Student: The target is an Immunity protein 63 domain-containing protein from Rhizobium leguminosarum: MQFQGDGMATPYVDLRDNDEIYYVVEERGVELERVKCSSIDDVLYFLFSDITHDMASSHAATHGKPGTEFRRLMFQEQLRLLELASKEWRLKRELEIEEVLRKAPYNDGIT

The starting nanobody is: EVQLVESGGGVVQPGGSLRLSCAASGSRFRKLFLYWYRQAAGIERELIATINPKGNTSYVDSVKGRFTISRDNSENTMYLQMNSLRAEDTGLYYCAAIYAYSSPAAQYWGQGTLVTVSS

Modelled complex:
């Protein structure tokens, strides 16, 4: 499921002659991301992760608490949304978030 | 791969002002979580200001009211306006970004820009 935004990076799928599948993001003619996908499920995962990230960011922006880092509520909401579509996608995203937090722990207490 | 380049550091007297810039490339800038850190000699890197994709900002108490973080999505650039500078603000200032939306998720760092506040 793909659509183009006005001047915004729009993800699309690049299916190669050798059956390789890529999830690609370009902005103004510059390729920003190219992710090799092993299946259509992978493509859908990246698409839904993109969509739920935007939804979760909006949720966190209006429901955040003082002294609690923005990403806490955002990640919690993204996982909730992904689980509605697939428990496997939620688990996959949890592992990715754990890696993010290993490198960039939450910054509670900063306001 | 996100790439970050800081600029705007320099030497300034106490009470002075500086504006730091952080130019970003290699990702969808509007989705980045953006951060300013600083590191004084002999001290671990300290987070001082944040700005999320929706524009919400946060500051450590020691810079509140003196520093302002901002972002310009049309220029793929984050800023730190530093006013009323003090000697204890001296240090190496880093921008950092988290692109935690899609794979691979990672934290990215600039090389730093030096701010010296001295008489």
């Amino acid at each position: 499921m793909q659509f183009q935004g006005d001047g915004m990076a729009t993800p699309y799928v690049d299916l190669r002659d050798n059956d390789e599948i890529y999830y690609v993001v370009e902005e103004r003619g510059v390729e920003l991301e190219r992710v090799k996908c092993s299946s259509i499920d992978d493509v859908l995962y990246f698409l839904f992760s993109d969509i739920t990230h935007d939804m979760a960011s909006s949720h966190a922006a209006t429901h955040g608490k003082p002294g609690t880092e923005f990403r806490r509520l955002m990640f919690q909401e993204q996982l909730r949304l992904l689980e509605l579509a697939s428990k496997e996608w939620r688990l996959k995203r949890e592992l990715e978030i754990e890696e993010v937090l290993r490198k960039a722990p939450y910054n509670d207490g900063i306001t | 791969e996100v790439q970050l380049v800081e600029s705007g550091g320099g030497v300034v007297q106490p009470g002075g002002s500086l504006r730091l810039s952080c130019a970003a490339s290699g990702s969808r800038f509007r989705k980045l979580f953006l951060y300013w850190y600083r590191q004084a000699a002999g001290i671990e890197r300290e987070l001082i200001a944040t700005i999320n994709p929706k524009g919400n900002t946060s500051y450590v108490d020691s810079v509140k009211g003196r520093f302002t973080i901002s972002r310009d999505n049309s220029e793929n650039t984050m800023y730190l306006q530093m006013n009323s500078l003090r000697a204890e603000d001296t240090g190496l200032y880093y921008c950092a970004a988290i692109y935690a939306y899609s794979s691979p998720a990672a934290q990215y760092w600039g090389q730093g820009t030096l701010v010296t506040v001295s008489s």

Tutor: Every structure and binding outcome here is predicted, not measured.

Student: Which way does K31->Y + A105->Y shift the nanobody's affinity?

Tutor: Sharply downward, by prediction. Binder K31 starts with salt bridges to target D50 and D54, and binder A105 rests against target V100. The variant cannot be placed reliably, so lost charge and added bulk are only possible causes. The start remains the reference, meaning the best design so far.

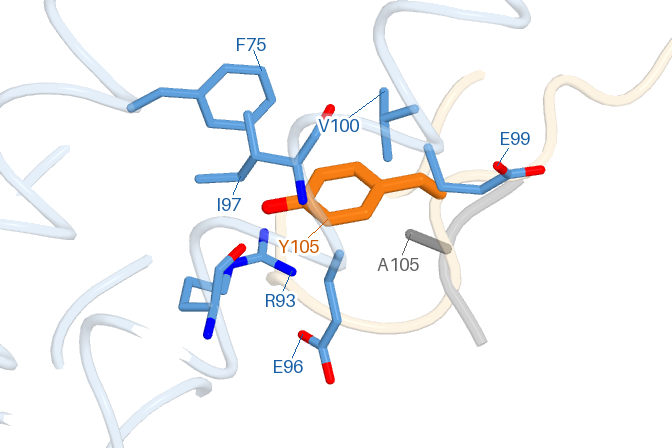
A105->Y, overlaid on the earlier pose near target E96, E99 and V100, with the old side chain gray, the new one orange and target residues blue. These views use one predicted model apiece and draw its polar contacts as dashes; the text goes by what most predictions agree on, which may be fewer bonds.

Student: Would R30->L hurt the binder's grip?

Tutor: Yes, predicted binding weakens greatly. Binder R30, in CDR1, lies against target M8, and with leucine no dependable binding mode emerges. This loop faces acidic target residues, so its positive charge may matter.

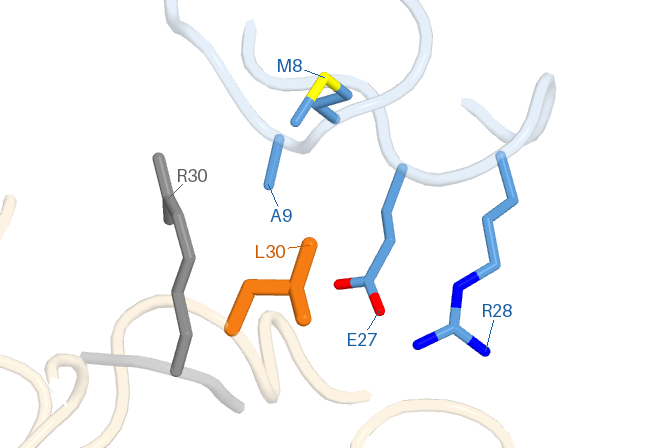
R30->L beside target M8, A9 and E27.

Student: Is G26->S + S58->I likely to make the binder stickier?

Tutor: No, it is predicted to be far less sticky. Binder G26 only grazes target L32, while binder S58 sits against target I110 and T111. The variant's placement is uncertain, and neither swap can be blamed separately.

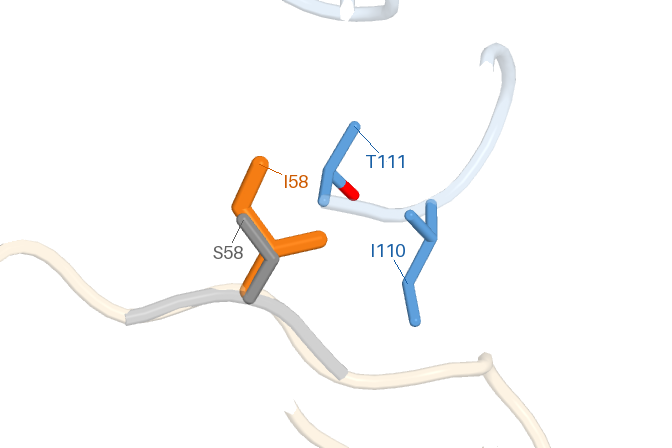
S58->I, overlaid on the earlier pose beside target I110 and T111.

Student: In which direction does F33->L + I98->V move affinity?

Tutor: Strongly upward in the prediction, making this the reference. Binder L33 keeps target R71 but gives up the phenylalanine's contacts with H53, F70 and M74. Binder V98, like isoleucine, meets target R71 and A104. Elsewhere, binder K31, T50 and P53 gain contacts with target H53, I110 and F70, respectively. The pair may let the loops settle differently, but their contributions cannot be separated.

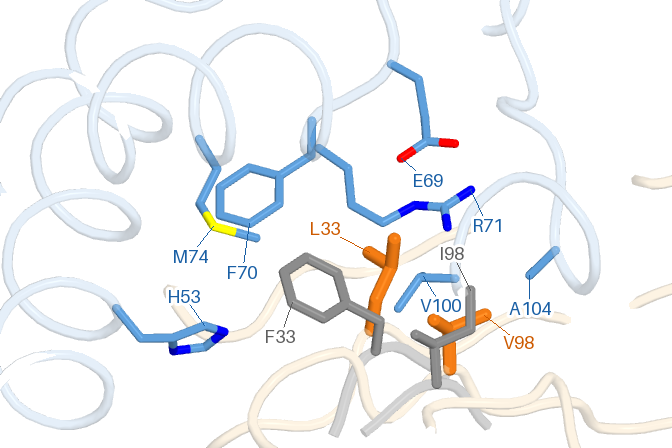
F33->L + I98->V among target H53, F70, R71, M74 and A104.

Student: Would Y99->N loosen the grip?

Tutor: No, predicted binding improves, and the swap carries forward. Binder Y99, in CDR3, touches and hydrogen-bonds to target E33, whereas asparagine just brushes target V100. Binder L33 gains target F70 and binder R30 regains target M8, but binder Y101 loses hydrogen bonds. The contacts do not readily explain the gain.

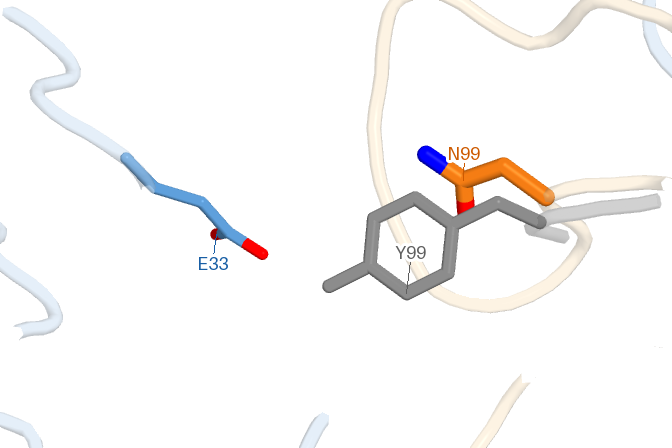
Y99->N near target E33.

Student: Should N56->W + Y59->H make it stickier?

Tutor: No, expect it to be much less sticky. In CDR2, binder position 56 trades target A61 for F70. Binder Y59 has a backbone hydrogen bond with target T111, while histidine hardly reaches that end of the target. Either the bulky tryptophan or the lost bond could be responsible.

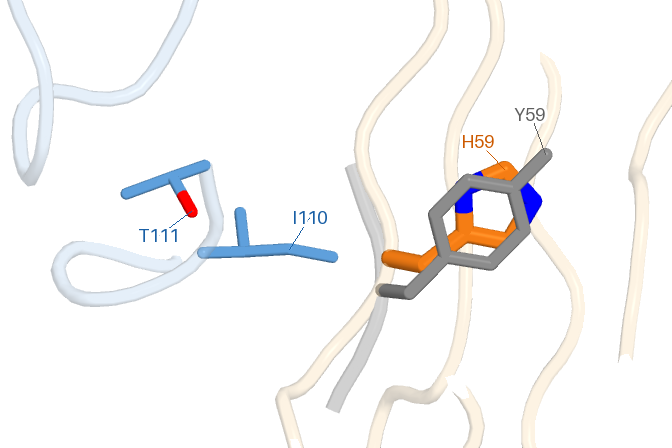
Y59->H beside target I110 and T111.

Student: Where does L33->V + S103->N take affinity?

Tutor: Far downward, as modelled. Binder V33 still meets target F70 and R71, and binder position 103 still only skims target E96. Binder R30 loses target M8, but so small a change leaves the drop largely unexplained.

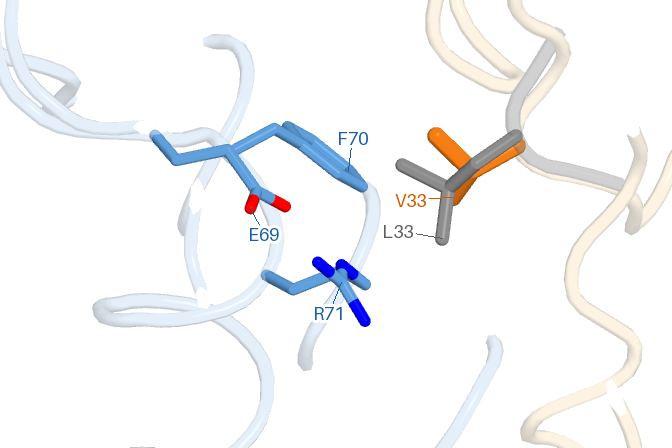
L33->V near target E69, F70 and R71.

Student: Would L33->F + N52->T + K54->P hurt binding?

Tutor: No, predicted binding improves, and this becomes the reference. Binder F33 adds target M74 to F70 and R71, and binder T52 keeps the contact with target F70. Binder K54 lies along target S57, S58 and A61, hydrogen-bonding to S58; proline instead meets A61 and F70. Binder N56 also gains target F70 and a hydrogen bond to the backbone of A61. Together, the swaps seem to fit CDR2 around the target's aromatic ring.

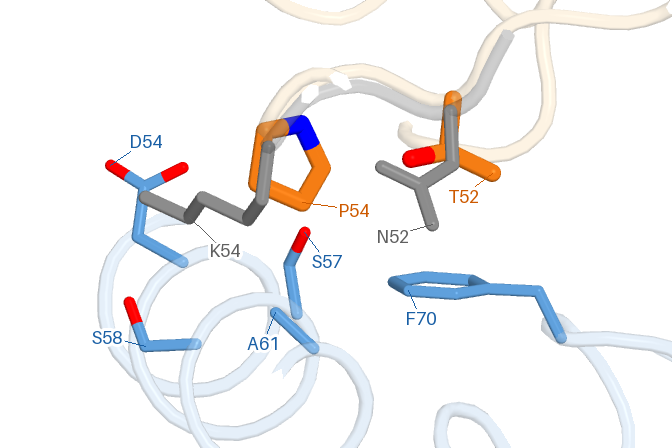
K54->P + N52->T near target S57, S58, A61 and F70.

Student: Is T52->N alone likely to make it stickier?

Tutor: No, the prediction is far less sticky. Both side chains touch target F70, but binder N56 now loses that ring, and binder A105 loses target E99. This step isolates threonine's value here; its branched shape may help position the neighboring loop.

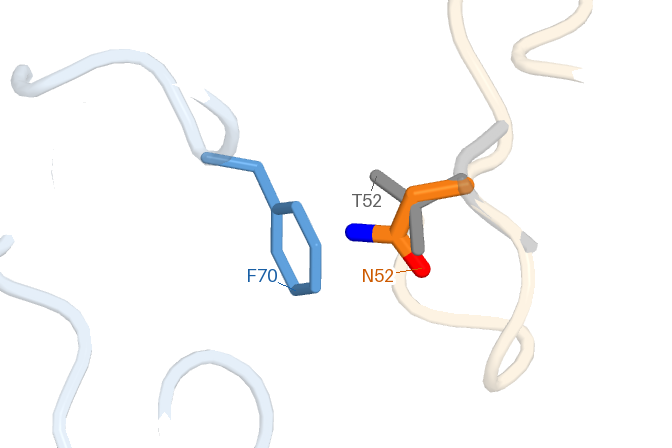
T52->N beside target F70.

Student: Which way does P54->K + Y101->G shift affinity?

Tutor: Computed affinity falls steeply. Lysine recovers target S57 and S58 but gives up F70, and binder N56 loses its hydrogen bond to target A61. Binder Y101 leans on target H53, which glycine scarcely reaches. Both loops change, so either could account for the fall.

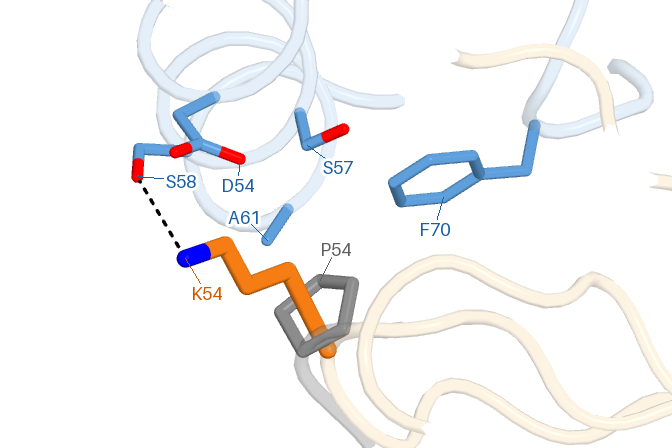
P54->K near target S57, S58, A61 and F70.

Student: Would N56->G + S58->N + Y101->A weaken the grip?

Tutor: Yes, severely, according to the prediction. Glycine gives up binder N56's hydrogen bond and its contacts with target A61 and F70. Binder N58 still meets target I110 and T111, and binder A101 still meets target H53. Position 56 shows the clearest loss, although this step does not isolate it.

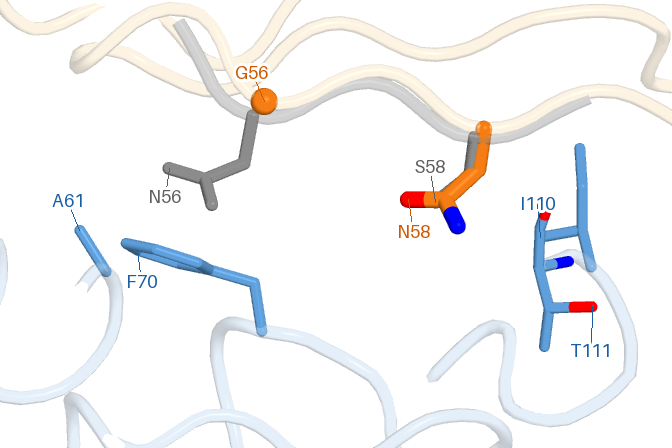
S58->N + N56->G near target A61, F70, I110 and T111.

Student: Does P54->K by itself make the binder stickier?

Tutor: No, it is modelled as much less sticky, even with binder Y101 intact. Lysine again hydrogen-bonds to target S58 and leaves F70. Proline's nonpolar contact with that ring, or its stiffening of the loop, is plausibly worth more than the bond.

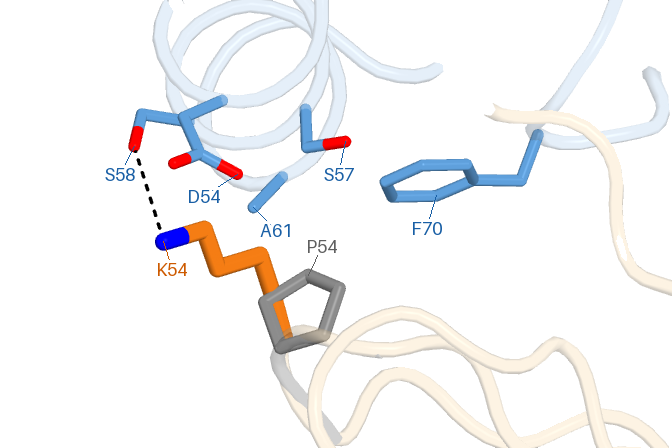
P54->K with target D54, S57, S58, A61 and F70.

Student: In which direction does S103->R move affinity?

Tutor: Downward, by prediction. Binder S103 touches target E96. Arginine forms a salt bridge there and reaches target F46, but also approaches the target's positive K92. Repulsion or the cost of confining a long side chain may outweigh the gains.

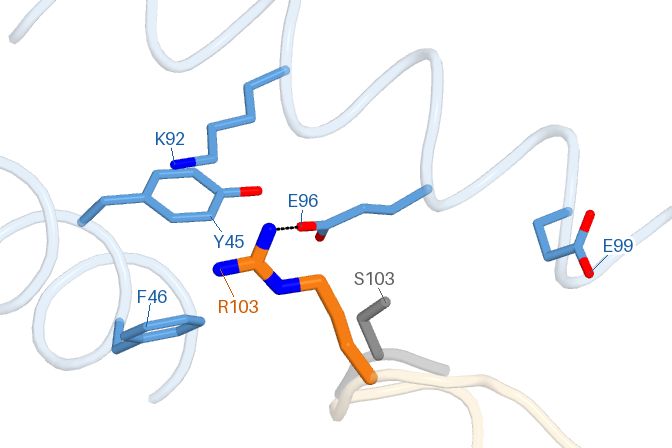
S103->R among target F46, K92 and E96.

Student: Would T50->S + N56->Y + Q107->D hurt its hold?

Tutor: Yes, expected binding is much weaker. Binder position 50 barely reaches target I110 either way, and binder D107 gains contact with target K103. Tyrosine keeps target F70 but loses A61, including the hydrogen bond. That fits a role for binder N56, though every swap there comes with others.

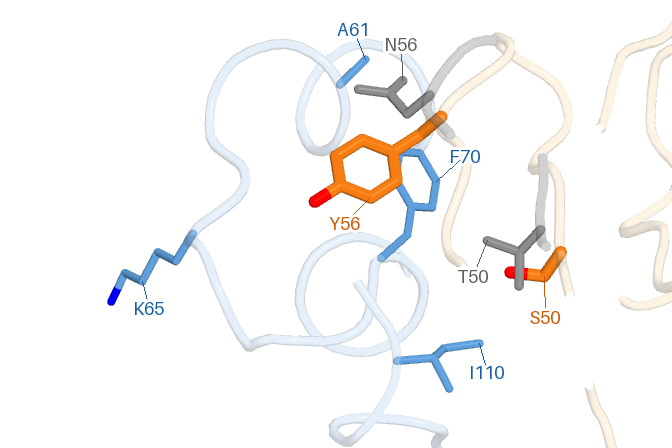
N56->Y + T50->S near target A61, F70 and I110.

Student: Is T52->N + P104->R likely to be stickier?

Tutor: No, it is predicted to be less sticky. Binder N52 keeps target F70 while binder N56 again loses it. The drop is milder than with T52->N alone, which the contacts do not explain: neither residue at binder position 104 steadily touches the target.

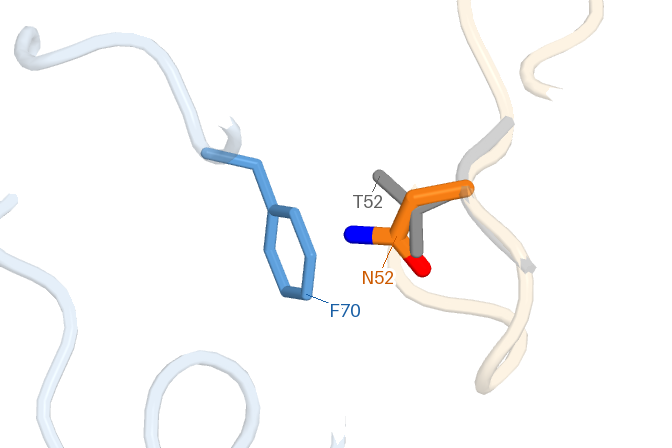
T52->N next to target F70.

Student: Where does R28->F + Y59->I + A106->G send affinity?

Tutor: Far downward in the prediction. Phenylalanine touches target A9, V25 and L32 but cannot replace binder R28's salt bridge to target D50. Binder positions 59 and 106 stay marginal, while binder K64 loses its hydrogen bond to target T111. The lost charge is a plausible cause, but is not isolated.

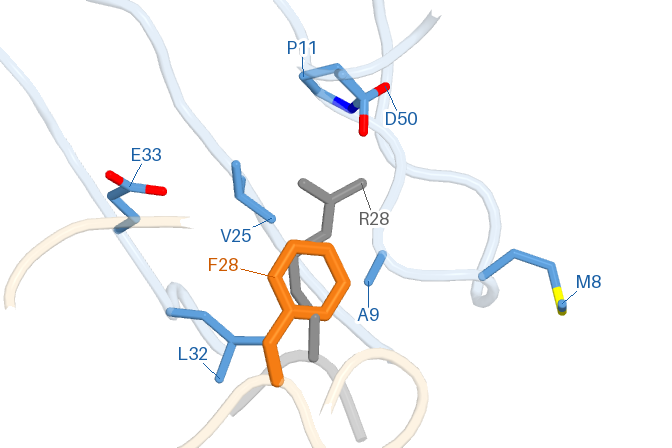
R28->F among target A9, V25, L32 and D50.

Student: Which design comes out best overall?

Tutor: The reference set by the eighth step, predicted to bind far better than the start. It carries N52->T + K54->P + I98->V + Y99->N, with position 33 back to phenylalanine: EVQLVESGGGVVQPGGSLRLSCAASGSRFRKLFLYWYRQAAGIERELIATITPPGNTSYVDSVKGRFTISRDNSENTMYLQMNSLRAEDTGLYYCAAVNAYSSPAAQYWGQGTLVTVSS

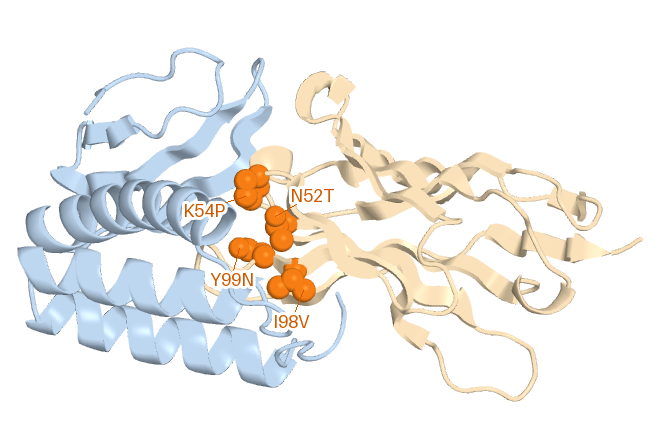
The final complex, with the target pale blue, the binder pale orange and side chains that differ from the start as orange spheres.

Student: What does this target want from a binder?

Tutor: The predictions favor positive side chains at binder positions 28, 30 and 31, facing target D50 and D54. Around target F70 they favor a close fit from the binder's hydrophobic F33, compact T52 and P54, and N56, which hydrogen-bonds to the target backbone. Single swaps support R30, T52, P54 and N99 most directly.

In CDR3, the favored design sets small nonpolar V98, A100 and A105 against the target patch around V100 and A104, with binder Y101 on target H53. Binder L47, S58, V60 and K64 hold the target's tail around I110 and T111.

The predictions argue against removing CDR1's charges, putting asparagine at binder position 52 or lysine at 54, and placing arginine near target K92. An added hydrogen bond or salt bridge does not guarantee better predicted binding.